# Fitting a helical minibinder to RNF181

The surface that the binder covers on RNF181, an E3 ubiquitin-protein ligase from Xenopus laevis, is built around a leucine-rich helical stretch. An arginine and a glutamine lie at one end, a methionine lies at the other, and neighboring loops offer both hydrophobic and acidic side chains. The binder has 66 residues arranged in three helices.

Target sequence: MASYFDEHNCEPTVPEEQYRQNALLELARSLLSGMDIDLGAVDFTEWDQRLPPPASKKVVESLPKVTVTPEQADAALKCPVCLLEFEEGETVRQLPCEHLFHSACILPWLGKTNSCPLCRHELPTDSPDYEEFKQEKARRQQKEHRLECLHGAMYT

Starting binder: GVEKILKIAEAILEKIKEKGYEDIYDEGMRDVDEALEEGESDFEIQDRIIAAIIKAILLLKKKKNS

This is the structural model for those sequences.
Amino acid sequence: MASYFDEHNCEPTVPEEQYRQNALLELARSLLSGMDIDLGAVDFTEWDQRLPPPASKKVVESLPKVTVTPEQADAALKCPVCLLEFEEGETVRQLPCEHLFHSACILPWLGKTNSCPLCRHELPTDSPDYEEFKQEKARRQQKEHRLECLHGAMYT
Amino acid sequence: GVEKILKIAEAILEKIKEKGYEDIYDEGMRDVDEALEEGESDFEIQDRIIAAIIKAILLLKKKKNS
């Protein structure tokens, strides 16, 4: 009846919405800790998931500052982090994937993890270990695909 | 789930109220109530409550900087 967890324990798929929610809650925890607010009884432990490392400081510092145009404000464009609409003349940040965010939202986010909150586009990190991990993961996935192709050939 | 995120939101908003920022608390609780009433799925409700939390924190930072 509930015996199939073993098939999913190796690599359970995390829905994109759940990944985004978990990362947004981690952002909220980070913002609160910076404000010296003691939450005491609030349990954040399940939100303390392992996230990719922060984006490179150089990349974050070089993010374009974009002034919100009247056309963007009229289109009710929203920051994907706080879900508040951008105001005309407001200065916001643009990621390489072209998504826009408030500075107060995206800078703390990129200080926690290197991906766009909306589309998961990854920015470079200052972590050589993480960059090597990504390359090893890609090689393992390619190797597994190649072995599957060889296995099929063996049966012919 | 929704219940756990709601408890987090209430705890944060109560702390904001205790600090004397009752207007931020009232707006945050209104946002939470609207999310619960208007949300069509658990994920939508959760997203709106999380956004209410972040909004309240940003408003608090804005007031503390004045």

Every structure here is computed, and every statement about binding is drawn from those models without any measurement. Each design is made from the parent, meaning the best design so far, and its mutations carry forward only if it improves on that parent.

## The binder's first and third helices

What comes of K to S at position 4, I to A at position 5, D to T at position 47 and I to F at position 50? Predicted binding is about the same, so the starting design remains the parent. The mutations shorten two side chains in the first helix, and remove a charge and add a ring in the third. Neither version can be placed reliably on the target, leaving no contacts to compare.

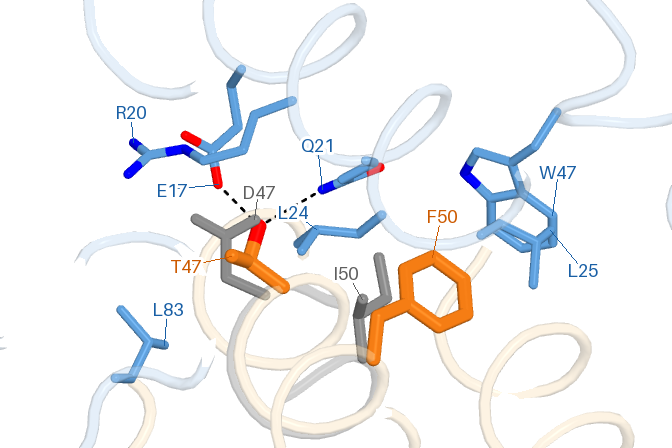
I to F at position 50 and D to T at position 47, with old side chains gray, new ones orange and target residues, including R20, Q21 and L24, blue. Here and below, any dashes link polar atoms that lie close in one sampled model; the text counts only contacts that most of the models share.

How does K to Q at position 19 fare? Predicted affinity rises, and this design becomes the parent. With a neutral amide replacing a positive charge in the first helix, the binder now takes a definite position on the target. Its Q19 makes no consistent contact there, however, so the contacts do not explain the gain.

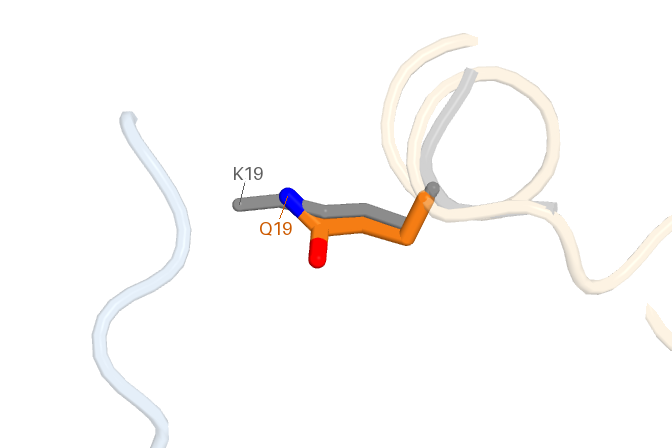
K to Q at position 19, with the old binder overlaid on the new pose and no target residue near enough to draw.

What about I to V at position 5, A to Y at position 11 and D to K at position 47? The combination is predicted to be harmful. In the parent, binder I5 rests against target L25 and W47, binder A11 meets target V42, and binder D47 forms a salt bridge with target R20 and a hydrogen bond with target Q21. The new design has no reliable placement. Lysine may repel the arginine, or tyrosine may crowd a space that suits alanine.

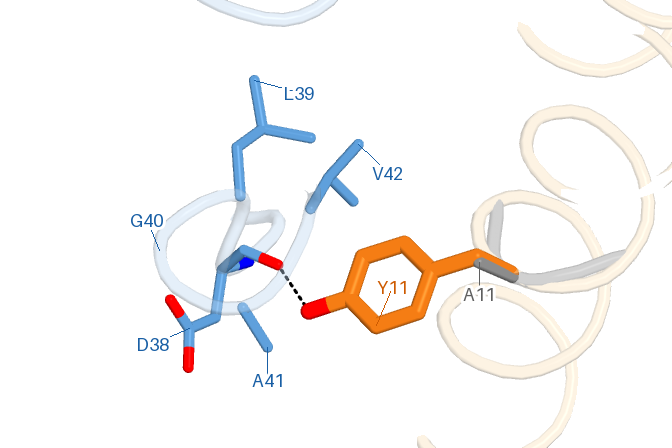
A to Y at position 11, overlaid near target L39, A41 and V42.

## Along the target's helical face

Suppose the mutations are Q to K at position 19, Q to K at position 46 and D to E at position 47? Predicted binding is weaker, and the docking becomes uncertain. Binder Q46 lies against target W47 in the parent, so lysine brings a charge to a packing site, while glutamate lengthens the acid facing target R20. Undoing the helpful mutation at position 19 could also account for the loss.

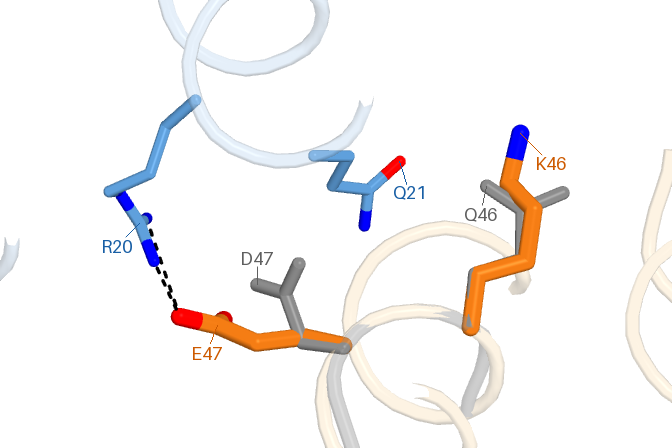
D to E at position 47 and Q to K at position 46, overlaid beside target R20 and Q21.

Does Q to N at position 46 matter by itself? It brings a predicted loss, with no dependable bound arrangement. Asparagine keeps the amide but is one carbon shorter, and may fall short of target W47, which the glutamine reaches in this parent.

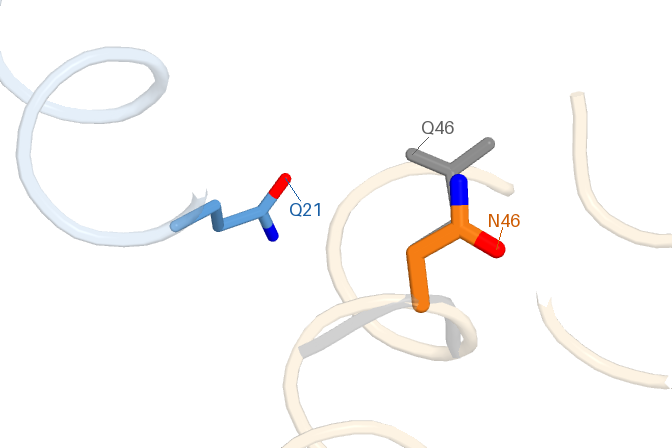
Q to N at position 46, overlaid beside target Q21.

What follows from G to Y at position 1, K to H at position 4 and I to M at position 54? Predicted affinity falls. In the parent, binder G1 grazes target W47, binder K4 hydrogen-bonds to the backbone of target E46, and binder I54 sits against target L24. Histidine has less reach than lysine, and methionine is more flexible than isoleucine, but the new complex is too uncertain to show which matters.

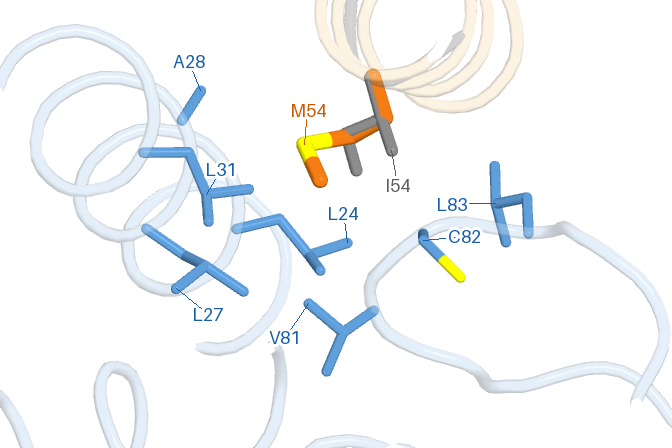
I to M at position 54, overlaid among target L24, L27 and V81.

How does the binder respond to V to I at position 32, Q to E at position 46, D to K at position 47 and K to A at position 61? Its predicted binding weakens, and it loses its clear placement. Position 32, in the second helix, has no regular target partner. Likelier causes include the reversed charge opposite target R20 and the removal of binder K61, whose long side chain leans on target M35.

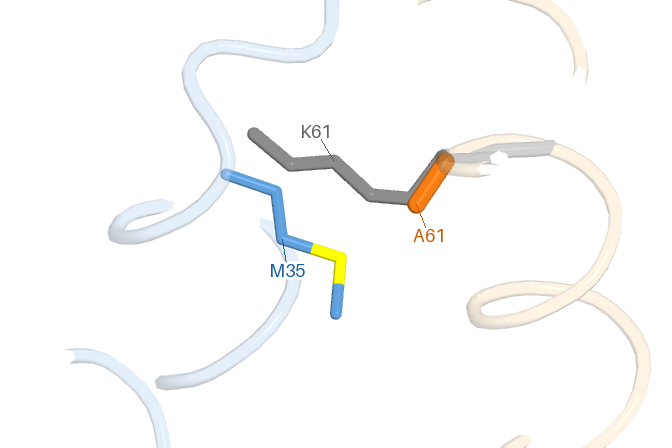
K to A at position 61, overlaid next to target M35.

What is the effect of Q to L at position 46, I to Q at position 50, A to W at position 51 and I to Q at position 57? Together they are predicted to be harmful, and no trustworthy pose emerges. The parent's I50 contacts target Q21 and L24, and its I57 covers target A28, L31, L32 and M35. Polar glutamines probably suit this largely greasy face poorly, and tryptophan adds considerable bulk beside it.

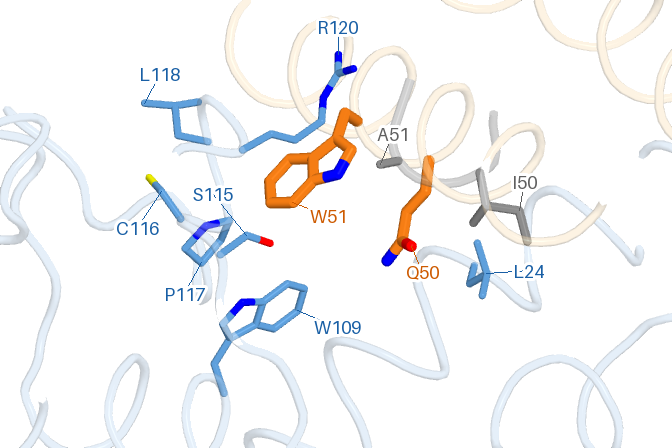
A to W at position 51 and I to Q at position 50, overlaid near target L24, W109 and P117.

And F to N at position 43, early in the third helix? Predicted affinity falls. Binder F43 lies across target E17, Q18 and Q21, and its backbone hydrogen-bonds to that glutamine. With asparagine the docking is unresolved, which suggests that the broad ring helps seat this end of the helix.

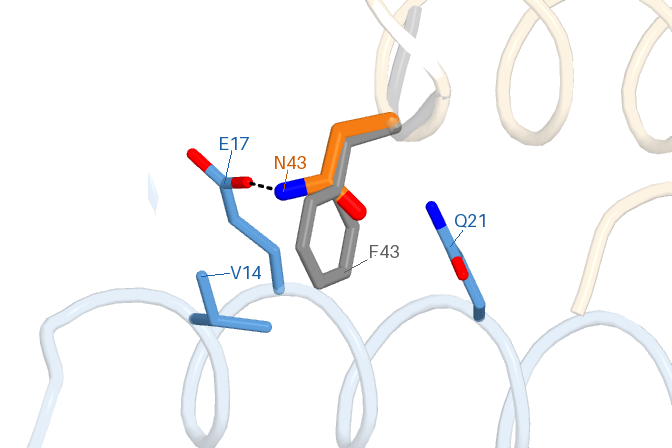
F to N at position 43, overlaid near target V14, E17 and Q21.

What happens with I to L at position 50 alone? Predicted binding is essentially unchanged, and the parent stays. Leucine matches the size and hydrophobicity of the isoleucine that meets target Q21 and L24, which may be why it is tolerated. The new pose is uncertain, though, so its contacts are unknown.

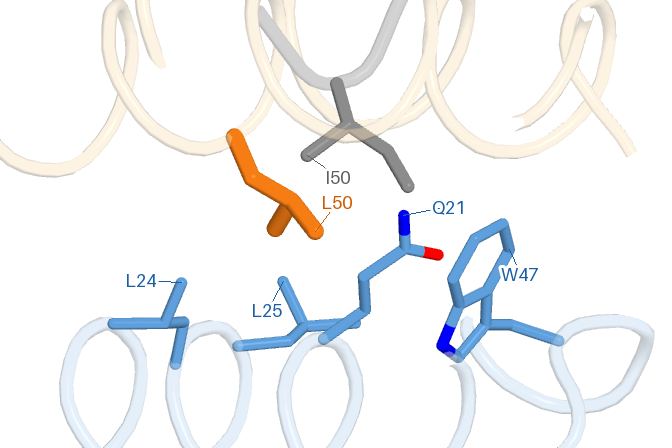
I to L at position 50, with target Q21, L24, L25 and W47.

## The edges of the interface

Where do I to Y at position 5, K to E at position 15, L to Y at position 58 and K to V at position 64 lead? They give a predicted loss, without a reliable model of the complex. The parent's K15 brushes target I37, D38 and A41, so glutamate could meet a like charge. Valine cannot replace the side-chain hydrogen bond from binder K64 to the backbone of target M35, and the tyrosines add bulk near target L25 and L31. Any of these could contribute.

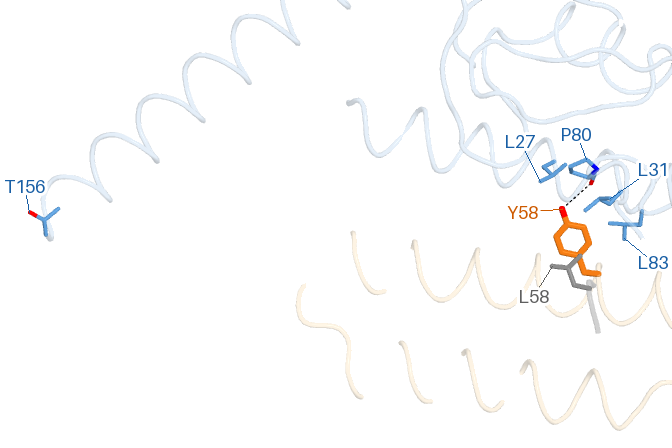
L to Y at position 58, with target L27, L31, P80 and L83.

What do A to P at position 11, M to K at position 29 and R to K at position 48 do? They are predicted to be harmless, but are not kept. Although proline often disturbs helices, binder P11 still meets target V42, and positions 29 and 48 remain without steady partners. Elsewhere, binder K55 reaches target L83 and binder F43 reaches target V14, while binder I57 leaves target M35.

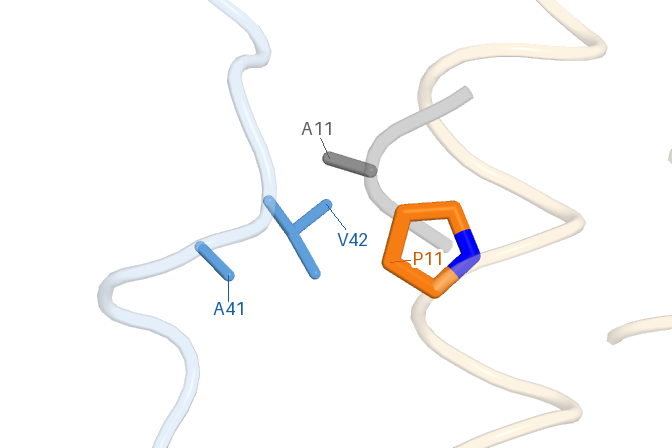
A to P at position 11, with target A41 and V42.

How about K to R at position 4, E to R at position 34, F to Y at position 43 and K to R at position 55? Predicted binding is stronger, and all four pass into the new parent. Binder R55 lies against target C82 and L84, where lysine had no lasting contact. At position 4, the hydrogen bond moves from the backbone of target E46 to that of target F44. Binder Y43 keeps a ring against target E17 and Q21, and binder R34 has no steady partner. The added loop contact is a plausible cause, though no mutation is tested separately.

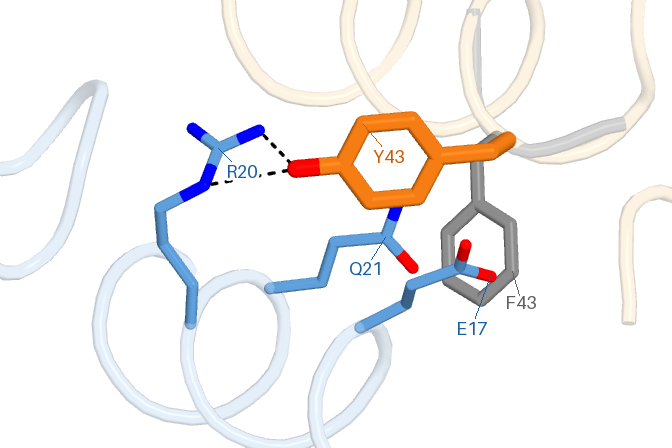
F to Y at position 43, overlaid beside target E17, R20 and Q21.

## Around target R20 and Q21

What does Q to N at position 46 do in this parent? Predicted affinity holds level, and glutamine stays. Either amide only grazes target Q21. Binder Q46 has already lost its contact with target W47, which may explain why shortening it is tolerated here but costly in the earlier parent.

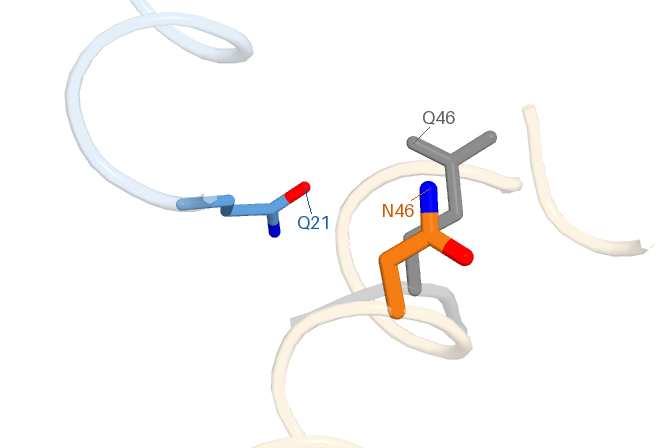
Q to N at position 46, with target Q21.

What if Q to N at position 46 comes with D to I at position 47 and R to K at position 55? There is no clear predicted gain or loss, so the parent stands. Binder I47 trades the salt bridge for packing against target R20 and Q21, and binder N46 hydrogen-bonds to that glutamine. Meanwhile, binder Y43 lets go of target Q21, and position 55 keeps target L84 but loses target C82. These shifts may offset each other.

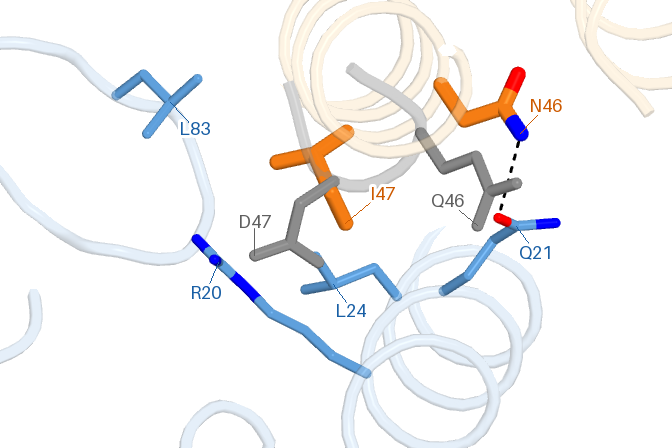
D to I at position 47 and Q to N at position 46, with target R20, Q21, L24 and L83.

How do D to I at position 47, I to L at position 50 and K to R at position 64 work together? The predicted gain is large, and this design becomes the parent. Binder I47 gives up the salt bridge and spans target R20, Q21 and L83, while binder R48 also reaches that leucine. Binder L50 keeps the same partners as isoleucine, target Q21, L24 and L25. Binder R64 turns a glancing contact into a hydrogen bond to the backbone of target M35. Packing that joins the target's helix and loop may be the benefit. Yet the mutations at positions 47 and 50 each appear earlier without a gain, so the combination or the surrounding sequence probably matters.

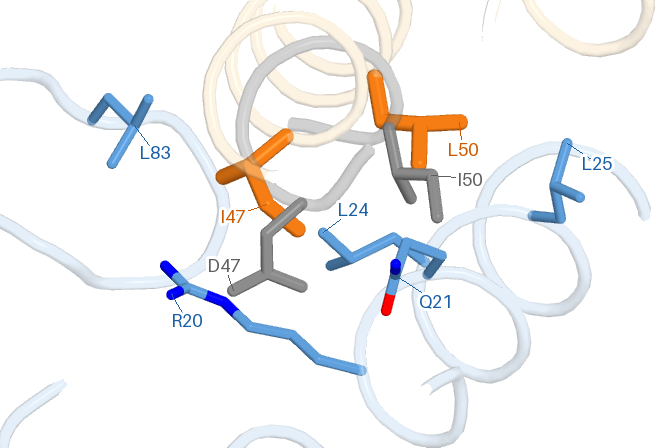
I to L at position 50 and D to I at position 47, with target R20, Q21, L24, L25 and L83.

## The target's loops and helix ends

What results from A to I at position 11, R to K at position 55 and R to K at position 64? Predicted affinity falls sharply, and the binder no longer docks convincingly. The parent's R55 and R64 hydrogen-bond to the backbones of target C82 and M35, respectively. Lysine preserves their charge but lacks arginine's flat, branched hydrogen-bonding group. Isoleucine may also crowd target V42, and these effects cannot be separated.

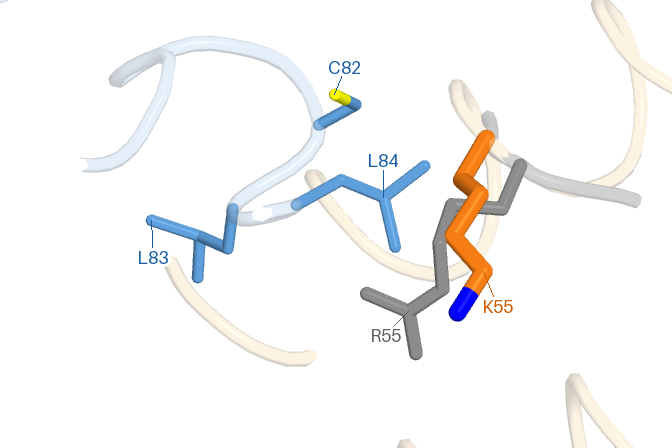
R to K at position 55, with target C82, L83 and L84.

How does a design with R to H at position 4, Q to T at position 46 and K to W at position 61 compare? Its predicted binding is much weaker. Where arginine only skims the target's loop, binder H4 hydrogen-bonds to target E46 and the backbone of target D43. Binder T46 and W61 keep the contacts with target Q21 and M35. However, binder A11 loses target V42, and binder K15 loses target I37 and L39. The new bonds at the helix tip may come at the expense of more useful hydrophobic packing.

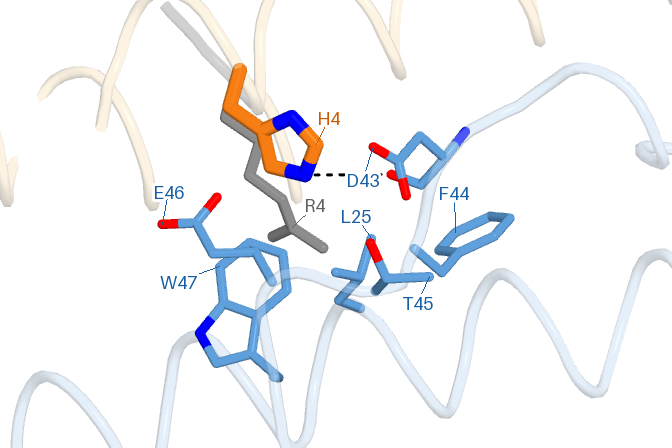
R to H at position 4, with target L25, D43, F44, E46 and W47.

What changes with R to K at position 4, Y to E at position 43 and L to I at position 50? The predicted loss is large. Binder K4 gains a salt bridge with target E46, but binder E43 hardly reaches target Q21 and lacks tyrosine's hydrogen bond to target R20. Position 50 keeps its partners. In the first helix, binder I8 shifts from target L25 and F44 to target W47, and binder I12 loses target L39. The missing ring and this altered packing may both contribute.

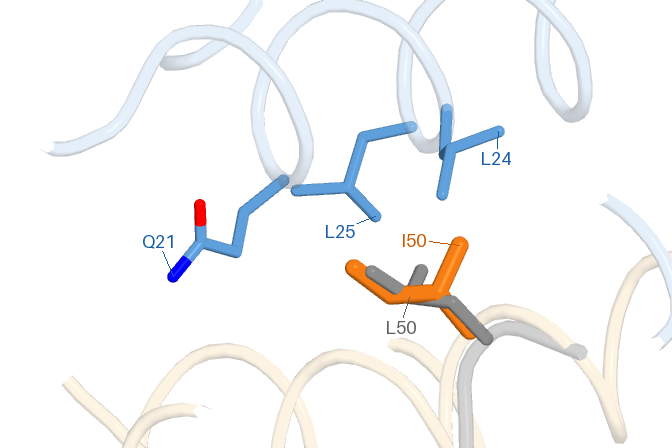
L to I at position 50, with target Q21, L24 and L25.

## The whole interface

The best design overall is the one that introduces I47, L50 and R64 into a binder already carrying R4, Q19, R34, Y43 and R55. Its predicted binding is far stronger than that of the starting design, and its interface is modelled with confidence.

Final binder: GVERILKIAEAILEKIKEQGYEDIYDEGMRDVDRALEEGESDYEIQIRILAAIIRAILLLKKKRNS

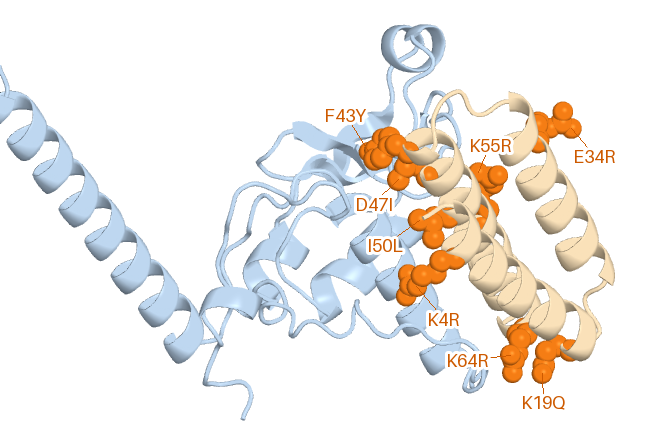
The final complex, with the target pale blue, the binder pale orange and side chains that differ from the start as orange spheres.

The predictions favor a hydrophobic stripe on the binder's third helix. Binder L50, I54, I57, L58 and L60 follow the target from L24 to M35, while binder I47 and a small A51 meet target L83. On the first helix, binder I8, A11, I12 and K15 cover the target's hydrophobic loop residues I37, L39, V42 and F44.

Around this core, the models prefer an aromatic ring at binder position 43, beside target R20 and Q21, and arginines at positions 55 and 64 that reach the target's backbone. They also prefer glutamine to lysine at position 19, for no reason visible in the contacts. Most of these preferences come from grouped mutations and remain tentative. With that caution, the predictions argue against polar side chains at binder positions 50 and 57, lysine at 47, bulky residues at 11 and 51, and new polar contacts at the edge that come with lost packing along the first helix.